# Designing a minibinder against gamma-crystallin B-like

The starting design is a helical, 91-residue minibinder set against gamma-crystallin B-like from Clupeocephala. Every structure and binding effect described here is a computed prediction, and none has been measured.

Target sequence: MEQVATNTSSPSGAQIIFYQEQNFKGDYYECSSDCPELNSHLSHCSSVRVKSGAWVLFERPNYLGDQYVITRGEYPNYHHWKGNNDSIRSCHMIPNFSGTFRIRIFDEPDFRGQMLECMQDVNQLLDVWPTGAIHSAQVQDGAWIFYELPDYQGRQYLLERGQYRRFGEWAAMEPTVGSLRRVHDI

Starting binder: MKISRAELREIFEKMTAEQLMNFGSSYGGFMLRLQAIEEAGGELTKEVLIEALLDYFVGENREEVDEDDLSPRDARIAKLLLAHPEAFRKQ

Computed backbone of the complex, before any changes:
């Protein structure tokens, strides 16, 4: 599917708009599903509007590079999605979820070692997980974000329902996690 | 769905060593495998890069992997590799 979607209203549920210029100016591309290569639609992206749903933006094509999870709202420049630049080249739509969020984290690969089950946001992981490192995780319900630093700061990594046998499976180069929280659609 | 080691190998063989390294550098597991090979005195040839990627996605000595045994991220990327391998050669 190479055409820009022309209908921004409701039947698909989720919607995001990428703008070429900051502050929602210039050409735009409207998207309601995954996009592995944004450059085929826009030469660059400097602002984003999320009309519905939760999305992860990727620095590189093909869902690679740094990740930035965003929900409904306006993002007039890259600082608003906590990026270091305005290089956004792909996006993935996070499936909607309602219910009890649940994740199990482990201090060894392959779901071994000590385990902690979380059902709510943890802004200071060291308070309850003294190693500060997660080596594997099982996402039972909902989607979650791991942050490198406390208080949802630093690099972000999306984890969706499924199995992550080692930290590289959520694209991390280090096992350090300072905080984690649930992906909410507002 | 089953993801075939042989099909992924055909895709990776059409990539250059630089393209394989660029793709694999996004995976901590791949990079750790390469580090171990170098520490043991091995050279990072294209064949070594391909085997490391296949071992990451499919598993050592395995001919296929069930999609449900991959992380959601790895499954999404593997399916894109199979459907649009040319997208990974543009970089």
């Amino acid at each position: 599917m190479e055409q820009v979607a022309t209908n921004t209203s409701s039947p698909s549920g989720a919607q995001i708009i990428f703008y070429q210029e900051q502050n929602f100016k210039g050409d735009y591309y409207e998207c309601s599903s995954d996009c592995p290569e944004l450059n085929s639609h826009l030469s660059h992206c400097s602002s984003v509007r999320v009309k519905s749903g939760a999305w992860v933006l990727f620095e590189r094509p093909n869902y690679l590079g740094d990740q930035y999870v965003i929900t409904r709202g306006e993002y007039p420049n890259y600082h608003h999605w906590k990026g270091n630049n305005d290089s956004i080249r792909s996006c993935h739509m996070i499936p909607n979820f309602s219910g009890t969020f649940r994740i199990r984290i482990f201090d060894e690969p392959d779901f071994r070692g000590q385990m902690l089950e979380c059902m709510q946001d943890v802004n200071q992981l060291l308070d309850v997980w003294p190693t500060g490192a997660i080596h594997s995780a099982q996402v039972q319900d909902g989607a979650w974000i791991f942050y490198e630093l406390p208080d949802y700061q630093g690099r972000q990594y999306l984890l969706e329902r499924g199995q992550y046998r080692r930290f590289g499976e959520w694209a991390a180069m280090e096992p350090t996690v300072g905080s984690l929280r649930r992906v909410h659609d507002i | 769905m089953k993801i075939s080691r042989a099909e992924l190998r055909e895709i990776f063989e059409k990539m250059t060593a630089e393209q394989l390294m660029n793709f694999g550098s996004s995976y901590g597991g791949f990079m750790l495998r390469l580090q171990a090979i170098e520490e043991a005195g091995g050279e990072l040839t294209k064949e070594v890069l391909i085997e490391a990627l296949l071992d990451y996605f499919v598993g050592e000595n395995r001919e296929e992997v069930d999609e449900d045994d991959l992380s959601p991220r790895d499954a999404r990327i593997a399916k894109l590799l199979l459907a649009h391998p040319e997208a990974f050669r543009k970089q």

Binder helix 5, which includes Pro72, Arg76 and Leu80, lies across a target surface formed by Pro36, Tyr63, His92, Glu160 and Tyr164. Binder helix 2 hydrogen-bonds to target Arg60, and helix 6 meets target Asn62. Each step mutates the current lead, the best design so far, and is judged against it.

## 1. S71P/D74P

Binder Ser71, in the loop before helix 5, rests against target Tyr164 and hydrogen-bonds to the Glu169 backbone. Binder Asp74 sits near the like charge of that glutamate. Is S71P/D74P predicted to bring a gain, a loss or no change?

A loss. Pro71 touches target Tyr164 and Glu169 without the hydrogen bond, and Pro74 has no lasting contact. Binder Pro72 and Arg73 lose packing, though a few contacts form elsewhere. Proline cannot donate hydrogen bonds and can distort a helix, which may outweigh any relief from charge repulsion.

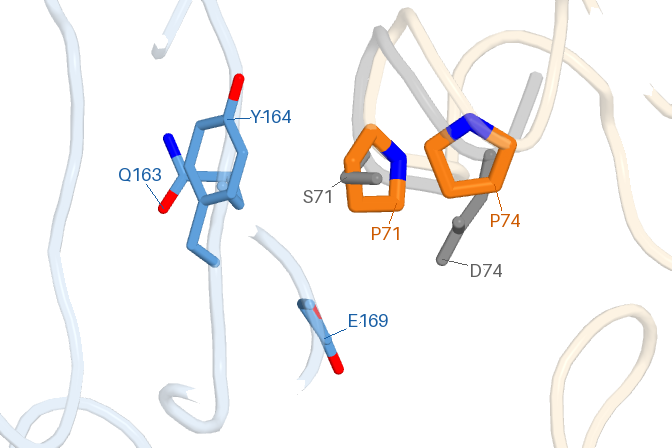
S71P/D74P near target Gln163, Tyr164 and Glu169, with old side chains in gray, new ones in orange and target residues in blue. Only one of the repeated predictions is pictured each time, with dashes for its possible hydrogen bonds; some don't hold up in repeat predictions, and the text doesn't count them.

## 2. R76F/F88K

Binder Arg76 in helix 5 lies against target Tyr63 and His92, hydrogen-bonds to His92 and forms a salt bridge with Glu160. Binder Phe88 in helix 6 leans on target Asn62. Does R76F/F88K compromise predicted binding?

Yes, severely. The binder can no longer be placed reliably, so there are no new contacts to read. Phenylalanine cannot supply arginine's charge, and lysine lacks a flat ring, so either mutation could be responsible.

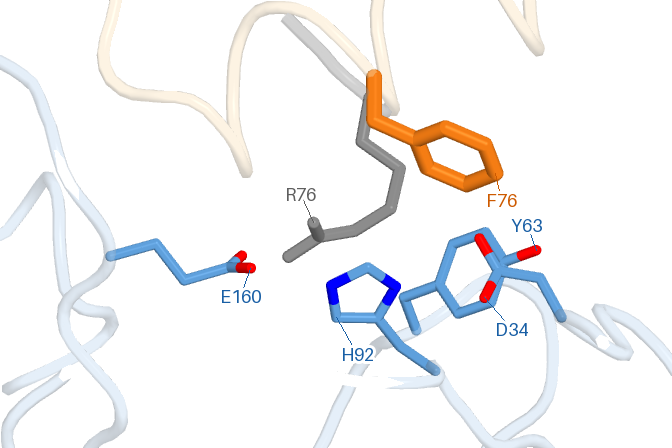
R76F, with the variant overlaid on the earlier pose, near target Asp34, Tyr63, His92 and Glu160.

## 3. A87N

Binder Ala87 in helix 6 hydrogen-bonds through its backbone to target Asn62. Does A87N improve modelled binding, or is it a liability?

It improves it, and this variant becomes the current lead. Asn87 makes the same backbone bond, so its contacts do not explain the gain.

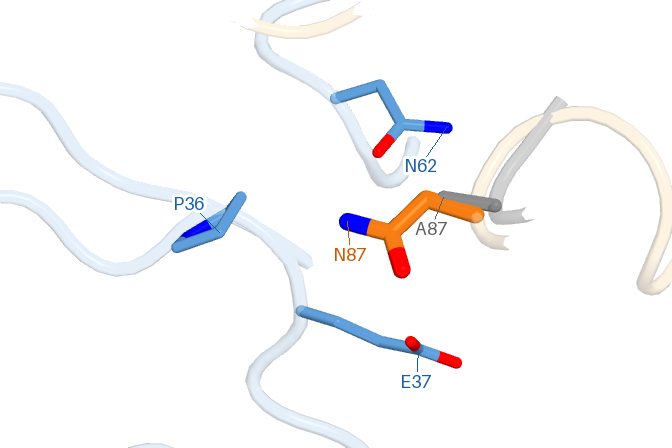
A87N near target Pro36, Glu37 and Asn62.

## 4. L80R/K90F

Binder Leu80 in helix 5 nestles among target Pro36, Asn62 and Tyr63. Lys90, in the binder's tail, forms a salt bridge with target Glu37. Does L80R/K90F send predicted binding up or down, or leave it flat?

Down, by a long way. Arg80 still touches target Pro36 and hydrogen-bonds to Asn62 but loses Tyr63, while Phe90 finds no stable partner. Both a poorer hydrophobic fit and the missing salt bridge may contribute.

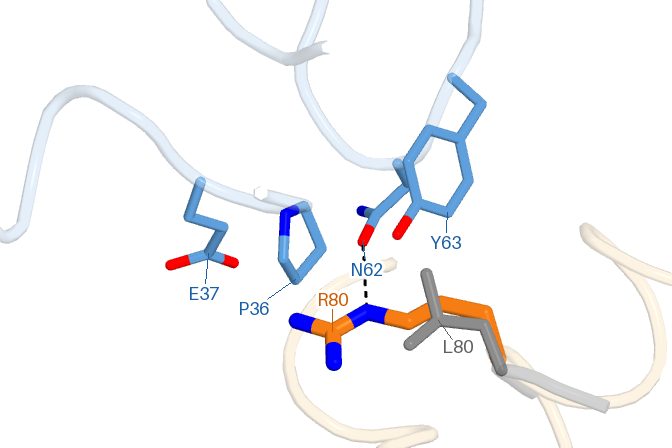
L80R near target Pro36, Glu37, Asn62 and Tyr63.

## 5. F88Q

The ring of binder Phe88 rests against target Asn62. Should we expect a gain, a loss or no change from F88Q?

A large predicted loss, with no dependable placement of the binder. This mutation acts alone, so position 88 matters more than its modest contact suggests. The ring may shield the target's loop or help hold helix 6 in place, jobs that a flexible, polar side chain would do poorly.

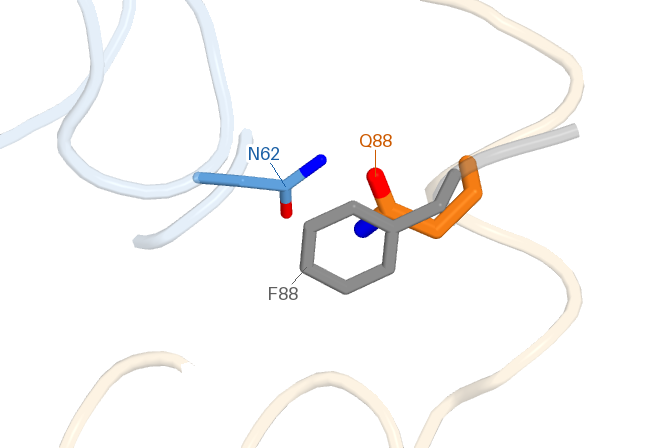
F88Q near target Asn62.

## 6. S71N/R76K

Binder Ser71 touches target Tyr164 and bonds to the Glu169 backbone, while binder Arg76 engages target Tyr63, His92 and Glu160. Does S71N/R76K compromise computed binding relative to the current lead?

Yes, heavily. Asn71 preserves the backbone bond. Lys76 stays against target Tyr63 and His92, but drops the His92 hydrogen bond and pairs with Asp34 instead of Glu160. Binder Pro72 and Arg73 also lose packing as other contacts appear. Arginine's reach and broad hydrogen-bonding tip may matter beyond its charge, though Asn71 could share the blame.

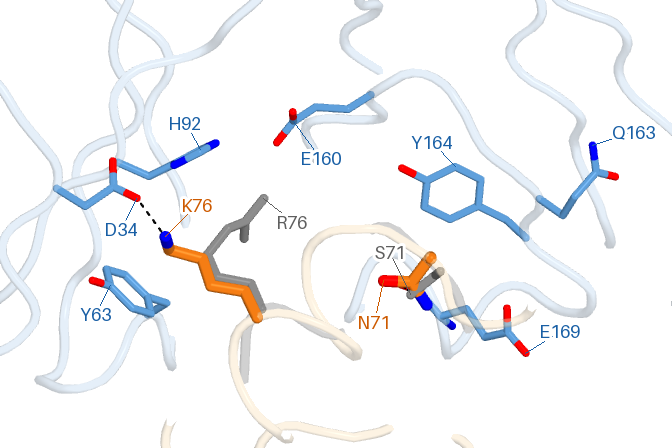
S71N/R76K near target Asp34, Tyr63, His92, Glu160, Tyr164 and Glu169.

## 7. D69Y/P72N

Binder Asp69, in a loop, makes a backbone hydrogen bond to target Arg165. Binder Pro72, at the start of helix 5, fits against target Glu160, Gly162 and Tyr164. Is D69Y/P72N predicted to improve binding, or is it a liability?

It is a major liability. Tyr69 keeps the backbone bond, but Asn72 touches only target Glu160. Binder Arg73 leaves target Trp170, and the tail's salt bridge to Glu37 disappears. Proline's rigid ring plausibly both fits this surface and sets up the helix, although its effect is not separated from that of D69Y.

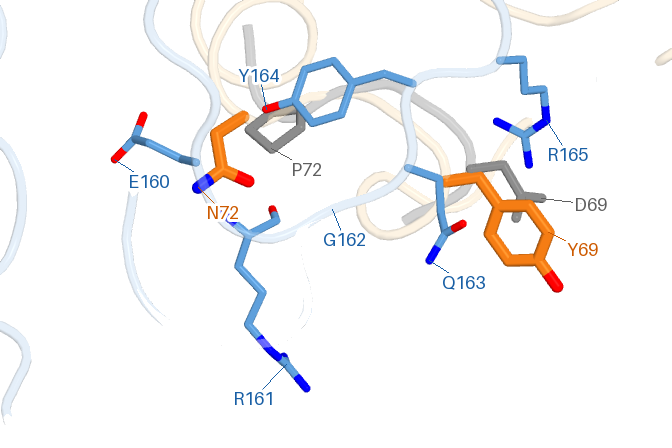
D69Y/P72N near target residues Glu160 through Arg165.

## 8. R76Y/L80I

Binder Arg76 and Leu80 lie a helical turn apart and share target Tyr63, with the former also reaching His92 and Glu160 and the latter Pro36 and Asn62. Up, down or flat: how does R76Y/L80I affect modelled binding?

Sharply down. The binder adopts a different pose, with Tyr76 against target Leu126, Leu149 and Pro150, and Ile80 against Leu126. Losing the charge while changing the leucine's shape probably leaves helix 5 poorly matched to its original site.

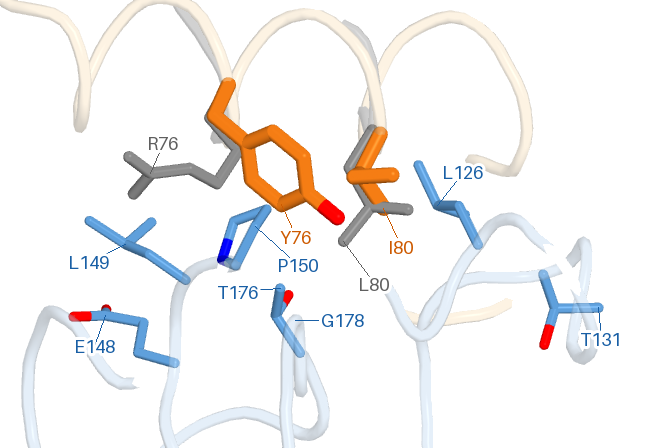
R76Y/L80I, with the old binder overlaid on the new pose, near target Leu126, Leu149 and Pro150.

## 9. N22W/R73M

Binder Asn22 in helix 2 makes a backbone hydrogen bond to target Arg60. Binder Arg73 in helix 5 lies against target Trp170 and Ala171. Is the prediction for N22W/R73M a gain, a loss or no change?

Essentially no change, and the current lead stays. Trp22 retains the bond and adds packing against target Arg60, while Met73 turns toward target Phe58, Tyr63 and His92. Binder Ser26 and Tyr27 gain contacts, and Pro72 loses touch with target Gly162. Both positions may be tolerant, or their effects may cancel.

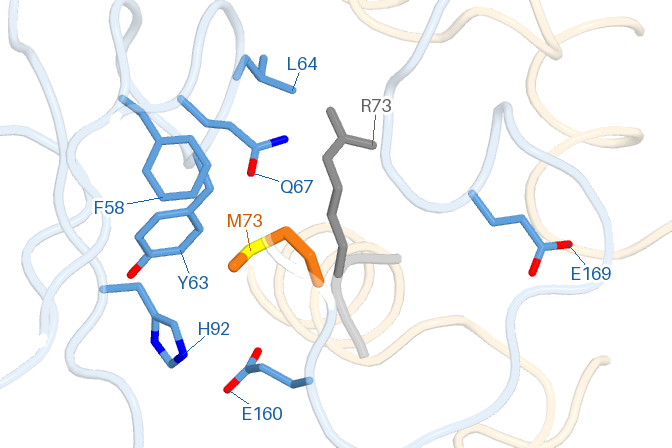
R73M near target Phe58, Tyr63, Leu64 and His92.

## 10. L80K

Binder Leu80 occupies the patch formed by target Pro36, Asn62 and Tyr63. Does L80K compromise predicted binding?

Yes, greatly. Lys80 keeps target Tyr63 and forms a salt bridge with Asp34, but gives up Pro36 and Asn62. Binder Arg76 also loses target Tyr63, and Lys90 loses target Glu37. Leucine's branched, nonpolar shape seems to support the surrounding interface in a way that a new ion pair cannot replace.

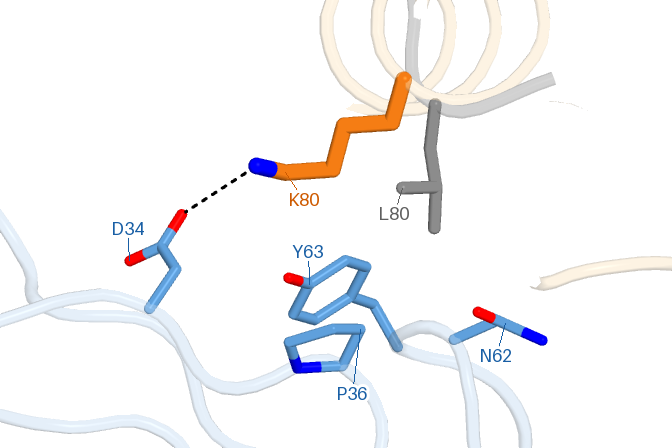
L80K near target Asp34, Pro36, Asn62 and Tyr63.

## 11. S25E/G28A

Binder Ser25 in helix 2 only grazes target Arg60 and Met173, and binder Gly28 in helix 3 just brushes target Ala172 and Met173. Does S25E/G28A improve computed binding, or is it a liability?

It improves it, and both mutations join the current lead. Glu25 forms a salt bridge with target Arg60, and Ala28 settles against target Met173. Charge pairing, the added packing and alanine's preference for helices could each help, but the two mutations are not tried separately.

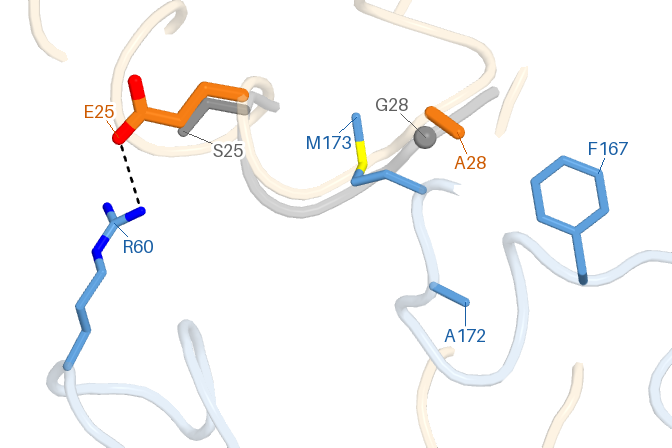
S25E/G28A near target Arg60, Phe167, Ala172 and Met173.

## 12. N22G

Binder Asn22 reaches target Arg60 through a backbone hydrogen bond. With N22G, is predicted binding up, down or flat?

About flat, so the current lead keeps Asn22. Gly22 makes the same bond without a side chain. Together with the tryptophan variant, this suggests that side-chain size matters little here.

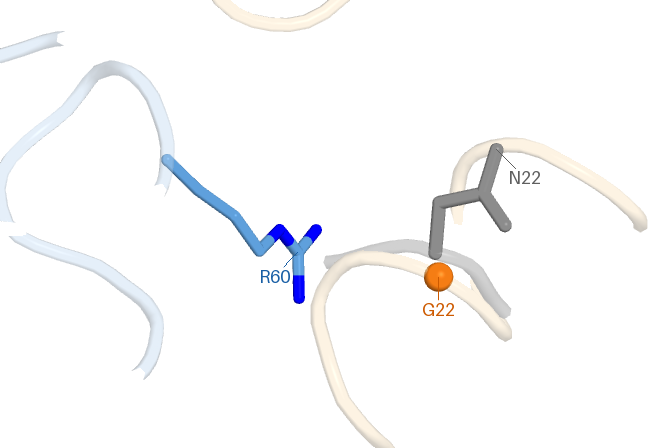
N22G near target Arg60.

## 13. R76F/N87A

Binder Arg76 links target Tyr63, His92 and Glu160, and binder Asn87 makes a backbone bond to target Asn62. Does the model give a gain, a loss or no change for R76F/N87A?

A steep loss. Phe76 touches only target Tyr63, while Ala87 keeps the backbone bond. Binder Leu80 slips off target Pro36, and Arg73 gains a hydrogen bond to the target's Tyr63 backbone. A ring cannot reproduce arginine's polar interactions, which is a likely cost, but undoing the favorable A87N probably contributes too.

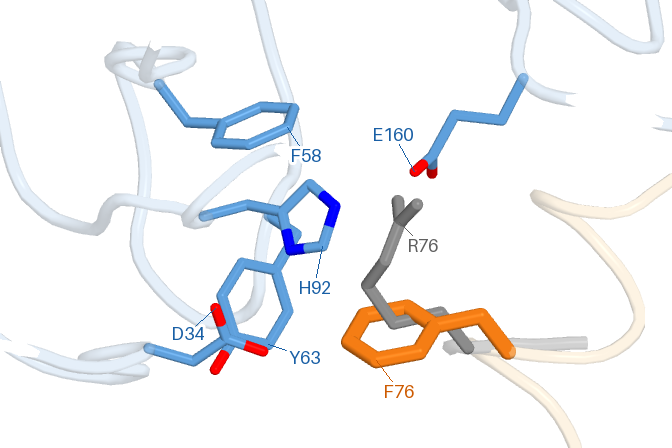
R76F near target Asp34, Phe58, Tyr63, His92 and Glu160.

## 14. Y27F/K90R

Binder Tyr27, in a loop, makes glancing contact with target Met173. In the current lead, binder Lys90 only skims target Glu37. Does Y27F/K90R compromise predicted binding?

No, it is an improvement, and both mutations carry forward. Arg90 forms a salt bridge with target Glu37, and Phe27 lightly touches target Leu64. Binder Ile77 now meets Leu64 too, although Ala28 loses target Met173. Arginine may hold the acid more steadily than lysine, and dropping the hydroxyl may suit the nonpolar leucine. Neither mutation can take sole credit.

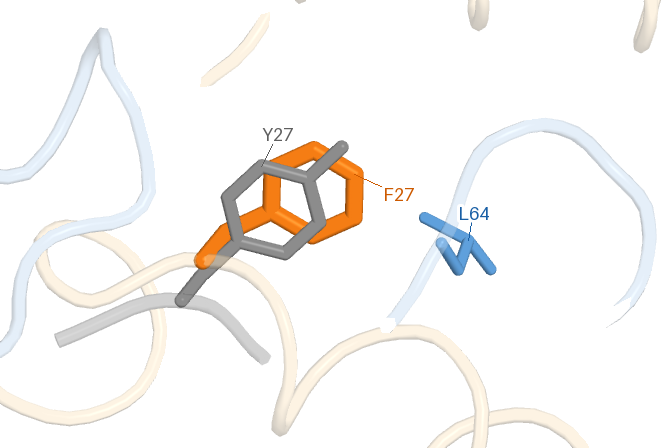
Y27F near target Leu64.

## 15. S71D/F88N

Binder Ser71 sits against target Tyr164 and Glu169 and bonds to the latter's backbone. Binder Phe88 covers target Asn62. Is S71D/F88N expected to improve binding, or is it a liability?

It is a severe liability, and the prediction settles on no trustworthy pose. This echoes the lysine and glutamine variants at position 88, so losing the ring may be enough. Asp71 could add repulsion from target Glu169.

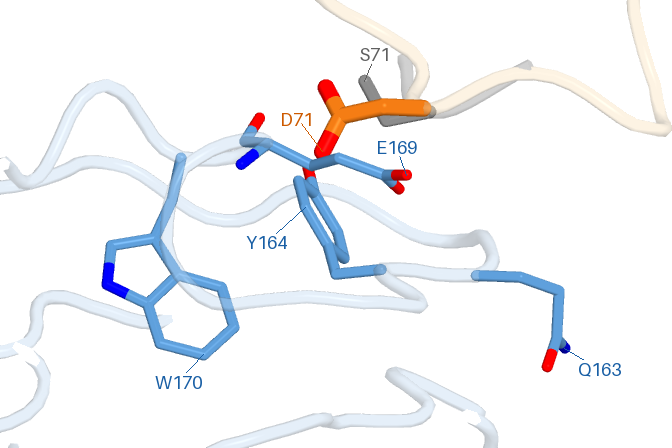
S71D, with the variant overlaid on the earlier pose, near target Gln163, Tyr164, Glu169 and Trp170.

## 16. N22K/L70V

Binder Asn22 bonds through its backbone to target Arg60, while binder Leu70, in a loop, scarcely reaches target Gln163. Up, down or flat: where does N22K/L70V take modelled binding?

Roughly flat, and neither mutation is kept. Val70 remains at the fringe. Lys22 puts a positive charge near target Arg60, and binder Glu25 loses its salt bridge to that residue. The contacts do not explain why this costs so little, though the result suggests the bridge is dispensable.

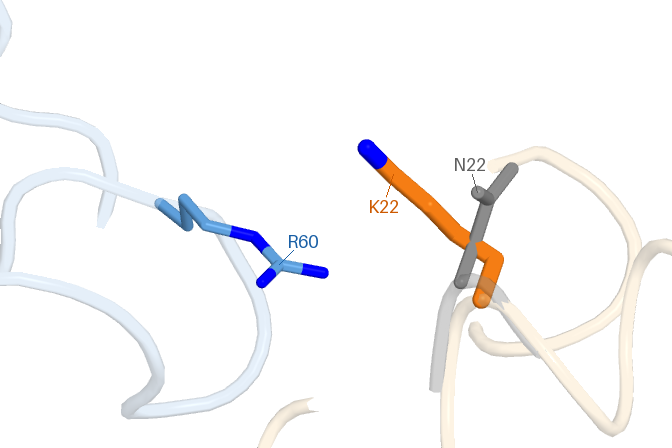
N22K near target Arg60.

## The resulting design

The best design comes from step 14 and carries S25E/Y27F/G28A/A87N/K90R. It is predicted to bind far better than the starting design, and its interface is modelled with confidence.

Final binder: MKISRAELREIFEKMTAEQLMNFGESFAGFMLRLQAIEEAGGELTKEVLIEALLDYFVGENREEVDEDDLSPRDARIAKLLLAHPENFRRQ

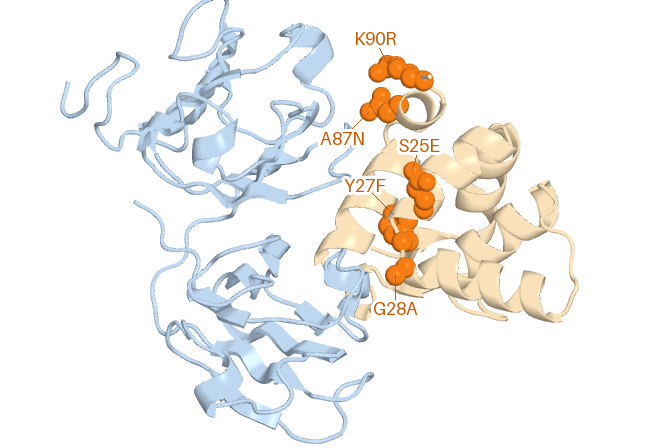
The final complex, with the target in pale blue, the binder in pale orange and side chains that differ from the start as orange spheres.

## What this target wants

The predictions favor preserving binder helix 5 and its neighbors. The clearest cases, each backed by a single mutation, are the nonpolar Leu80 against target Pro36, Asn62 and Tyr63, and the aromatic Phe88 against target Asn62. They also favor Arg76 spanning target Tyr63, His92 and Glu160, and the small Ser71 and rigid Pro72 beside target Tyr164, though these positions were only changed in pairs.

The predicted gains come from around that core. Asn87 helps on its own, for unclear reasons. Glu25, facing target Arg60, helps in combination with Ala28, and Arg90, facing target Glu37, helps in combination with Phe27. Binder position 22 accepts very different side chains, and positions 70 and 73 may also have some latitude.

The predictions disfavor a positive charge at binder position 80, polar or charged side chains at 88, lysine or aromatic rings at 76, and prolines at 71 and 74 together. Salt bridges to target Asp34 appear only in much poorer variants, so a new ion pair is no reason to give up the core's fit.